The target was bL21, a protein of the large subunit of the bacterial ribosome. The site lay mostly on its strands, where hydrophobic side chains sat among polar and charged ones, with loops at the edges.

The target sequence was: MFAIVQAGGRQEKVVPGTVIVVDRIDAEPGSEYTFDRVLLIEQADGAVVTGAPFVKGATVTGVIEKQTQAKKIRVFKTKRRKHFKKAQGHRTQQTRVKVTAING

The starting design was an 89-residue minibinder: SERERLRRRKRAALPVVRGIHREAEDKFRRGELTKRVFDRLFNELMEASKEHLSPHVIATFFYMMREAKPKHYFPTFSIIFEFVERRLQ

Co-folded model of the target and the binder:
């Protein structure tokens, strides 16, 4: 059994135990979080439920694991100058969520 | 039988679908997975596999393709490819 969810600007294929990284959620680690934008669920028997675009009444629940930051882009400098140093902008705050259940 | 003919068509489609995914991966690694390339490869993937997918699943995949941002083209493509590959096996 798995689901495909829309999480912000991306889709994620999830099963219970999957850790997904989403845009920051203001909640403490250990808090429950519910994804309600479920695009598709495949049941254990192979039956597929799709939404138009979201499966009505379906949710995916998870637990907040921690807050993180997106990795900065490392730029390899080359021949013109040894390094062109530019202050990197603010990194996007992200939240790791461990999926616990697919309800649908 | 019709069932045997279907299995043969699946076996024939599998290398085609896998080739499309390899091209998507190659383009992604080279920084060449533009919107135009993504759209083309997605349409090729659907054409190669549509007889094995329900119209509702196809509609969901079109929604996913339309919502994908450039940095998510390959991850999105990979989710769809994995679903299709399993259907052909």
């Amino acid at each position: 059994m798995f689901a495909i969810v829309q999480a912000g600007g991306r889709q994620e294929k999830v099963v219970p135990g999957t850790v997904i990284v989403v845009d920051r959620i203001d909640a403490e680690p250990g808090s429950e979080y519910t994804f309600d934008r479920v695009l598709l669920i495949e049941q254990a028997d192979g039956a597929v439920v799709t939404g138009a675009p979201f499966v009505k009444g379906a949710t995916v629940t998870g637990v907040i694991e921690k807050q993180t930051q997106a990795k900065k882009i490392r730029v390899f400098k080359t021949k013109r100058r040894k390094h062109f140093k530019k202050a990197q902008g603010h990194r996007t705050q992200q939240t790791r969520v461990k999926v616990t259940a697919i309800n649908g | 039988s019709e069932r045997e003919r279907l299995r043969r068509r699946k076996r024939a489609a599998l290398p085609v679908v896998r080739g499309i995914h390899r091209e998507a991966e190659d383009k992604f690694r080279r920084g060449e997975l533009t919107k135009r390339v993504f759209d083309r490869l997605f349409n090729e993937l659907m054409e190669a596999s549509k007889e094995h997918l329900s119209p509702h699943v196809i509609a969901t995949f079109f929604y996913m393709m339309r919502e994908a941002k450039p940095k998510h083209y390959f991850p999105t493509f990979s989710i769809i490819f994995e679903f299709v590959e399993r259907r052909l096996q």

Two binder helices faced the site. From helix 3, Thr60, Tyr63 and Met64 gathered around the target's Leu39. Along helix 4, His72, Thr76, Ile79 and Phe83 lay against the strands, and Arg86 and Arg87 formed salt bridges with the target's Glu42. Every structure and effect described here came from computational prediction, and none was measured. Each step was compared with the baseline, the best design up to that point.

We begin with T76D, which was predicted to bind far worse. Thr76, on helix 4, had made a hydrogen bond to the target's Gln11, and with aspartate the binder could no longer be placed reliably. Aspartate can accept hydrogen bonds, but it lacks threonine's hydroxyl donor and carries a charge that may have been costly to bury.

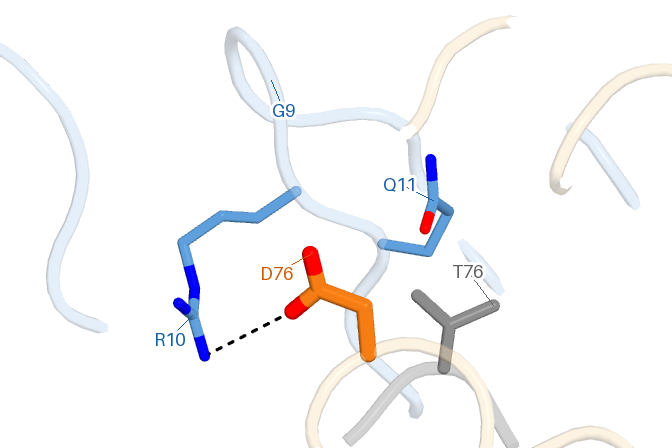
T76D near the target's Gly9, Arg10 and Gln11, with the old side chain in gray, the new one in orange and target residues in blue. Here and below, any dashes link polar atoms that lie close in one sampled model; the text follows the consensus of the predictions, so the two can differ.

With Y63M+E82F, computed binding went down sharply. Tyr63 had rested against the target's Leu39, Pro53 and Phe54, whereas Glu82, on helix 4, only grazed Lys13. The variant had no dependable binding arrangement. Losing a broad ring from that hydrophobic patch was a plausible cause, though the two mutations were not separated.

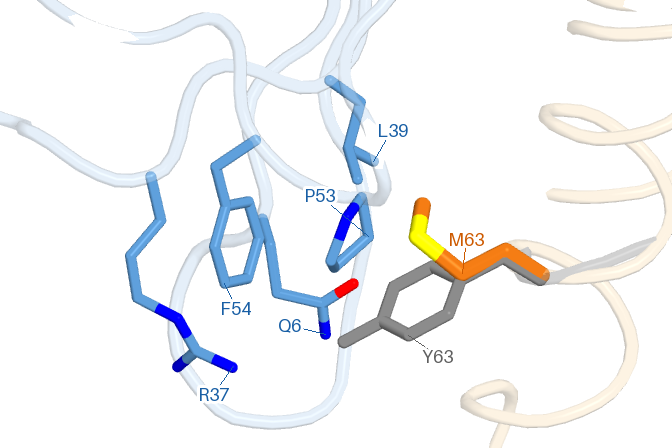
Y63M, with the variant laid onto the earlier design's pose, beside the target's Gln6, Arg37, Leu39, Pro53 and Phe54.

Next came E67Q+R86K, and predicted binding was essentially unchanged. At position 67 on helix 3, glutamine brushed the target's Gln6, Gly9 and Gln11 as lightly as glutamate had. Lys86 kept arginine's salt bridge to Glu42, suggesting that either positive side chain could serve. The baseline stayed as it was.

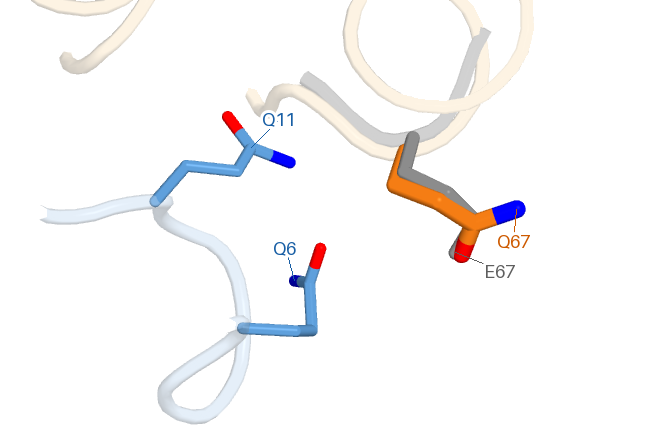
E67Q beside the target's Gln6 and Gln11.

H72G was predicted to strengthen binding. His72, on helix 4, had leaned on the target's Arg10, and glycine hardly reached it. Less contact does not by itself explain a gain; perhaps histidine had been an awkward neighbor for arginine, or glycine let the backbone settle differently. H72G was carried into the baseline.

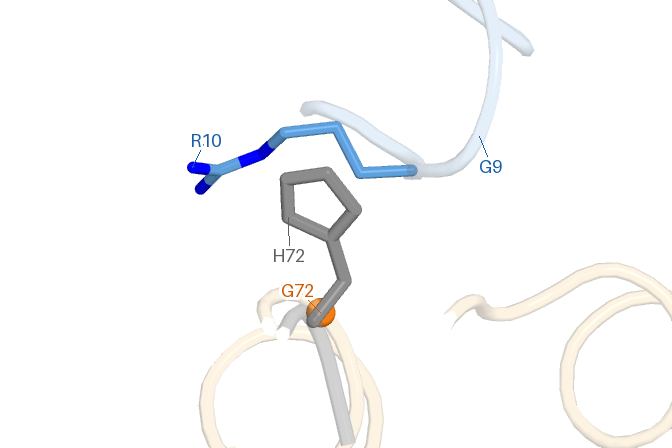
H72G beside the target's Gly9 and Arg10.

The modelled interface deteriorated greatly with Y63W+F83L. Trp63 covered the target's Leu39 and Pro53, just as tyrosine did in this baseline. Phe83, however, had spanned Phe2, Leu40 and Val48, and the smaller leucine reached only Phe2. The binder's Glu82 gained packing against Lys13. The contacts pointed toward an underfilled patch at position 83, although the tryptophan could also have contributed.

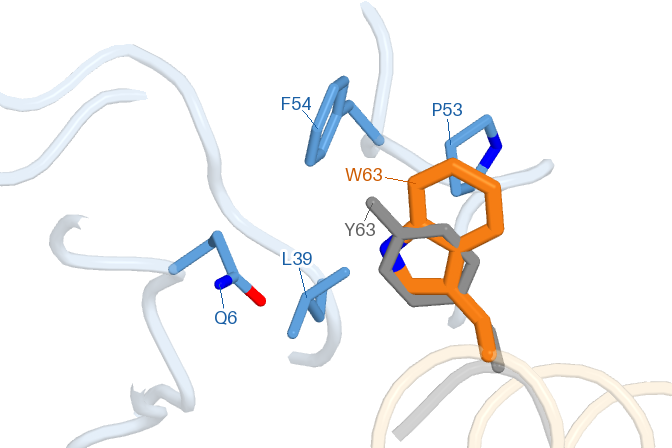
Y63W among the target's Gln6, Leu39, Pro53 and Phe54.

T76D was then made on the baseline carrying Gly72, and predicted binding was greatly reduced. Once more, a design with a hydrogen bond from Thr76 to the target's Gln11 gave way to one with no trustworthy placement. Aspartate thus appeared unsuitable in both backgrounds.

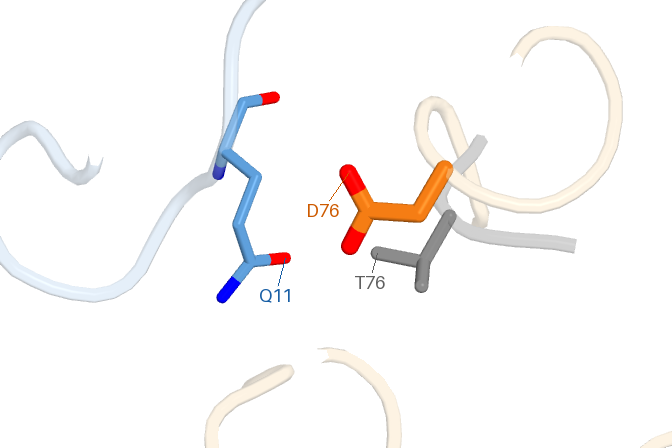
T76D beside the target's Gln11.

For F62S+M65R, computed binding went up. Neither of these helix 3 positions touched the target consistently, before or after, but the binder's Thr60 gained packing against the target's Leu40. Replacing two hydrophobic side chains with polar ones may have adjusted how the helix sat. That was only an inference, and the credit belonged to the pair. Both mutations joined H72G in the baseline.

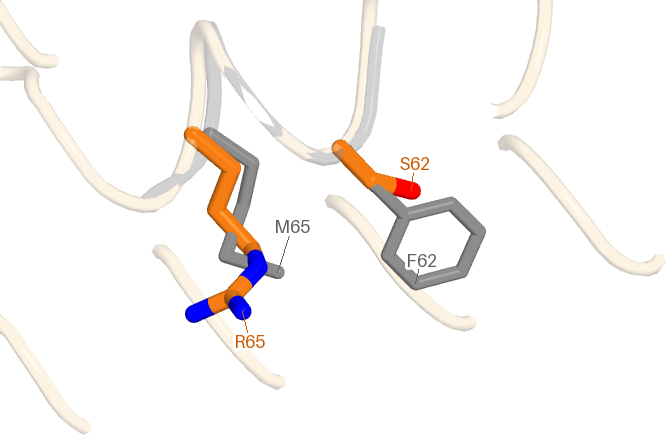
F62S+M65R, with no target residue close enough to be drawn.

E67N left predicted binding about where it was. Asparagine is shorter than glutamate and neutral, yet it made the same glancing contact with the target's Gln6, Gly9 and Gln11. The position seemed to depend little on length or charge, and Glu67 stayed.

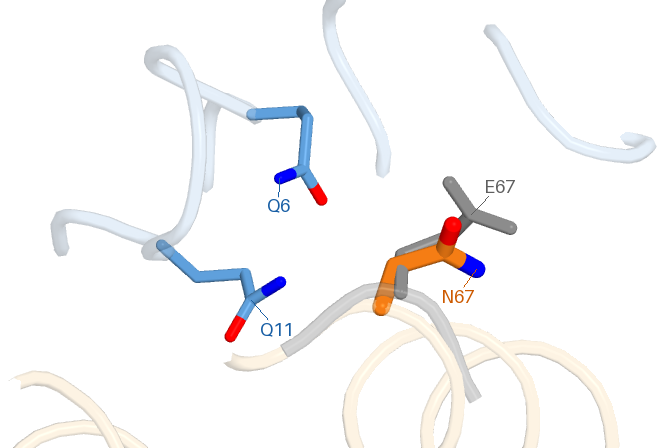
E67N beside the target's Gln6 and Gln11.

The following step tried E67Q alone, and the modelled interface neither improved nor deteriorated. Glutamine retained glutamate's length and its faint contact with the same target residues. With no accompanying mutation, this was cleaner evidence that the negative charge mattered little. The baseline was retained.

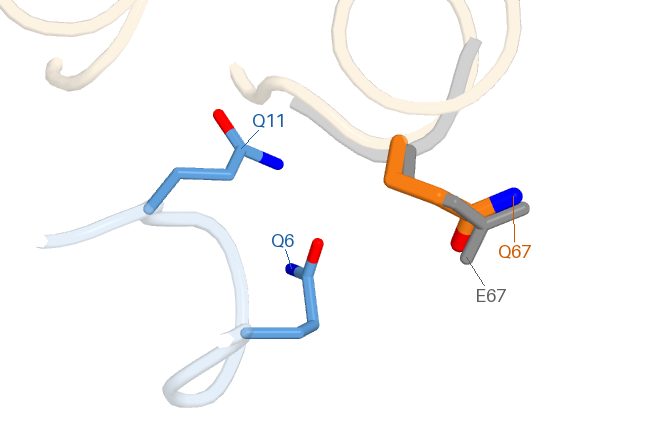
E67Q with the target's Gln6 and Gln11.

F83I was predicted to weaken binding severely. Like leucine before it, isoleucine held on to the target's Phe2 but lost Leu40 and Val48. This time the change at position 83 stood alone, so it was enough to cause the drop. Being hydrophobic was evidently insufficient; the patch seemed to need the reach and flat face of the phenylalanine ring.

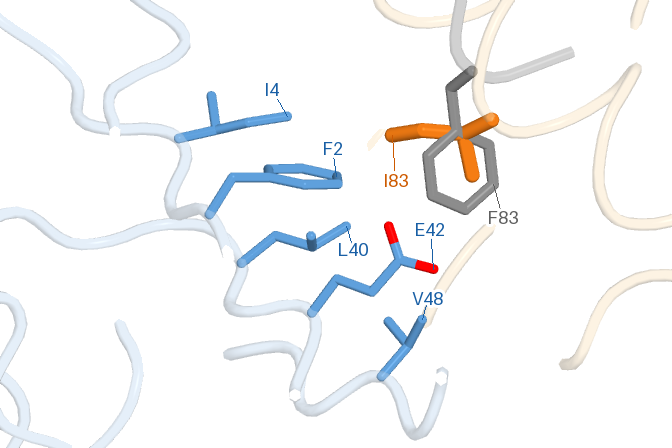
F83I among the target's Phe2, Ile4, Leu40, Glu42 and Val48.

The pair A68Q+T76Y was predicted to bind much worse. Ala68, in the loop between helices 3 and 4, had only skimmed the target's Gly9 and Gln11. Gln68 now hydrogen bonded to Gln11, while Tyr76 lost threonine's bond to that residue and found no steady partner. The binder's Lys69 also lost its backbone hydrogen bond with Gly9, Thr60 came off Leu40, and Tyr63 came off Phe54. Tyrosine may have been too bulky for threonine's place, but either mutation could have disturbed the fit.

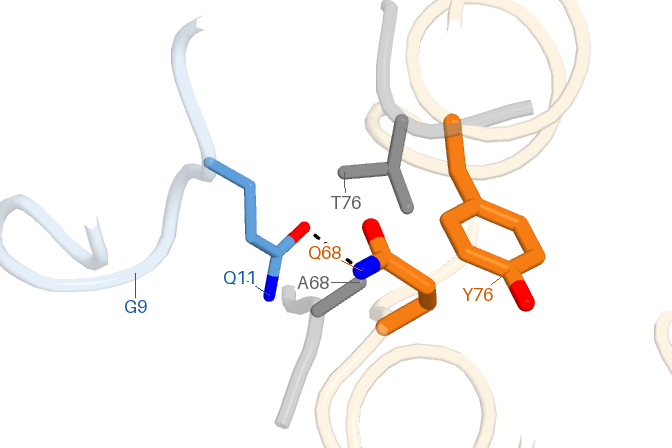
A68Q+T76Y near the target's Gly9 and Gln11.

With A68I, computed binding held roughly level. Isoleucine packed against the target's Arg10, which alanine had not done, and the binder's Glu67 gained a backbone hydrogen bond to Gln6. Meanwhile its Ile79 lost packing on Gln11. The loop evidently had room for a larger side chain, but gains and losses may have cancelled, and Ala68 remained.

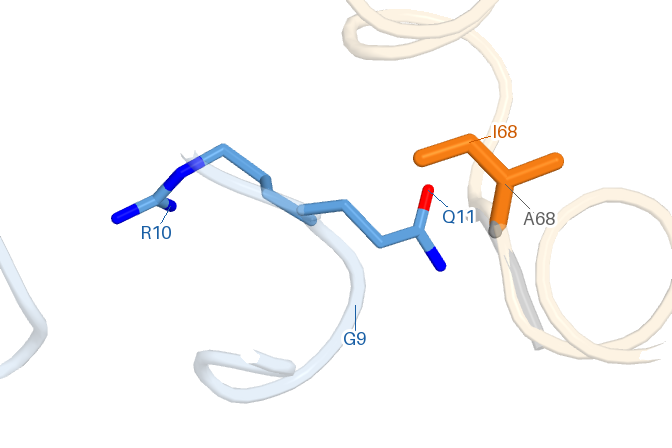
A68I near the target's Gly9, Arg10 and Gln11.

At the same position, A68K reduced predicted binding. Lysine formed a hydrogen bond to the target's Gln11, and the binder's Arg87 gained one to the backbone of Gly46. However, Lys69 lost both its backbone bond and its packing with Gly9, and Tyr63 left Phe54. The variant containing Gln68 had shown a similar trade. One reading was that a long polar side chain reaching for Gln11 pulled the loop away from a more useful backbone pairing.

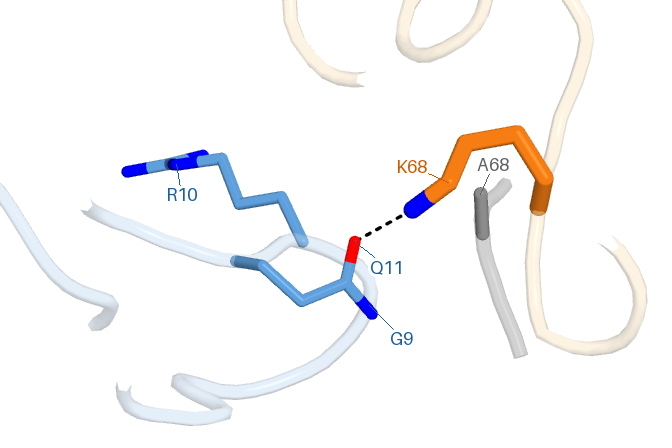
A68K near the target's Gly9, Arg10 and Gln11.

The modelled interface deteriorated with T60L. On helix 3, Thr60 had fitted against the target's Leu39, Leu40 and Thr50. Leucine kept Leu39 and Leu40 but exchanged Thr50 for Pro53. Farther off, the binder's Met64 lost Ile4 and its Phe83 lost Phe2. The larger side chain may have nudged the helices out of position, even though its chemistry suited its hydrophobic neighbors.

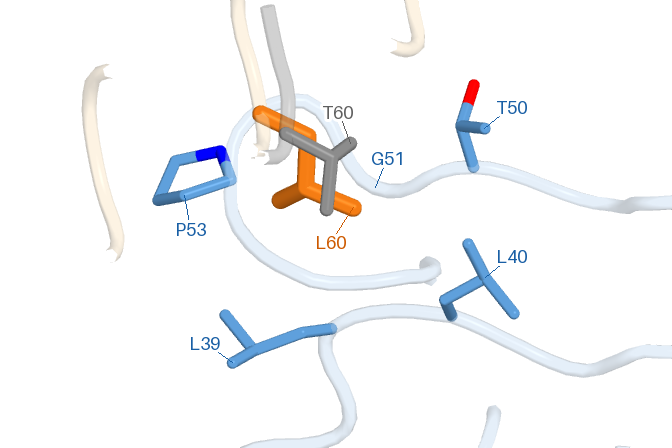
T60L among the target's Leu39, Leu40, Thr50, Gly51 and Pro53.

E67L+K69Y was predicted to bind about as well as the baseline. Where glutamate had made only slight contact, Leu67 packed on the target's Gln6 and Phe54 and made a backbone hydrogen bond to Gln6. Tyr69 preserved lysine's packing and backbone bond with Gly9, fitting an interaction that relied on the main chain. Elsewhere, Tyr63 traded Leu39 and Phe54 for Ala52, and Phe83 lost Val48. The contacts were rearranged without a net predicted gain, and the pair was not kept.

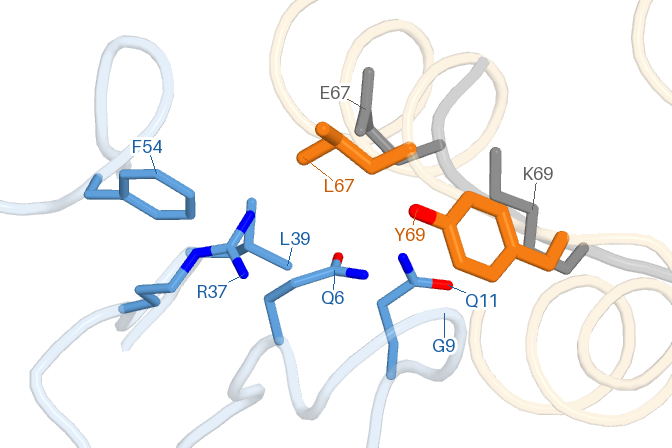
E67L+K69Y near the target's Gln6, Gly9, Gln11, Arg37, Leu39 and Phe54.

For Y63D, computed binding fell steeply. Tyr63 had covered the target's Leu39, Pro53 and Phe54, and with aspartate no reliable complex emerged. A short, charged side chain was probably a poor partner for this nonpolar surface. As a single mutation, it showed that position 63 mattered in its own right.

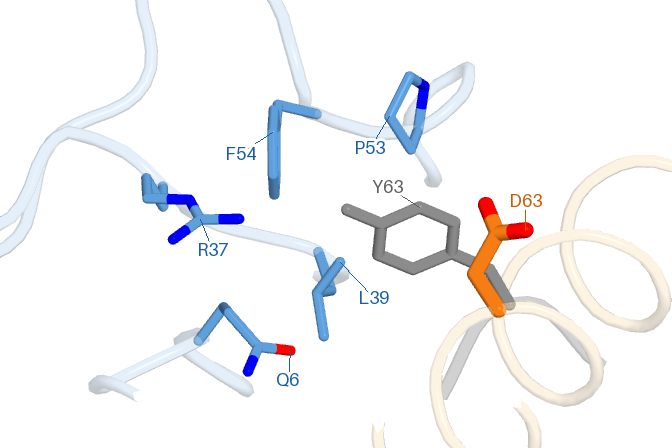
Y63D beside the target's Gln6, Arg37, Leu39, Pro53 and Phe54.

The best design overall therefore carried F62S+M65R+H72G. It was predicted to bind better than the starting design, and its interface was modelled with confidence.

Its sequence was: SERERLRRRKRAALPVVRGIHREAEDKFRRGELTKRVFDRLFNELMEASKEHLSPHVIATFSYMRREAKPKGYFPTFSIIFEFVERRLQ

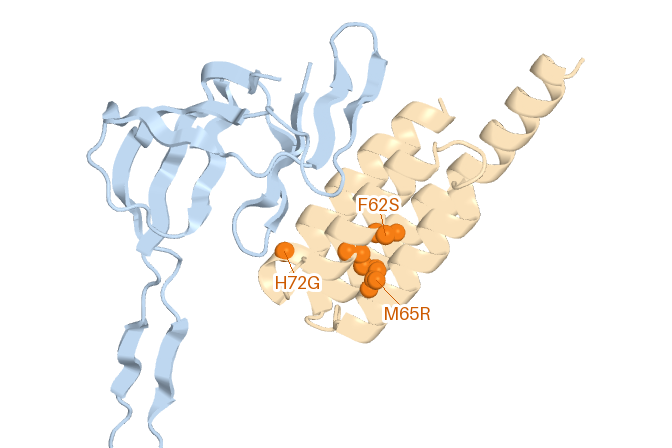
The whole final complex, with the target in pale blue, the binder in pale orange and the side chains that differ from the start as orange spheres.

So what did this target want from a binder? The predictions favored aromatic rings on two hydrophobic patches: Tyr63 over the target's Leu39, Pro53 and Phe54, and Phe83 across its Phe2, Leu40 and Val48. Between them, the binder's Met64 and Ile79 packed around the target's Ile4 and Gln11, though neither was varied. Small threonines were favored at position 60, against Leu39, Leu40 and Thr50, and at position 76, hydrogen bonding to Gln11.

Around that core, the preferred designs kept the backbone of residue 69 paired with the target's Gly9 and a positive side chain at 86 beside its Glu42. The predictions also favored glycine at 72 and the polar pair Ser62 and Arg65 away from the contact surface, while position 67 tolerated every substitution tried. They argued against aspartate at 63 or 76, a smaller aliphatic side chain at 83, leucine at 60 and lysine at 68. Added contacts brought no predicted gain when they came at the expense of existing ones.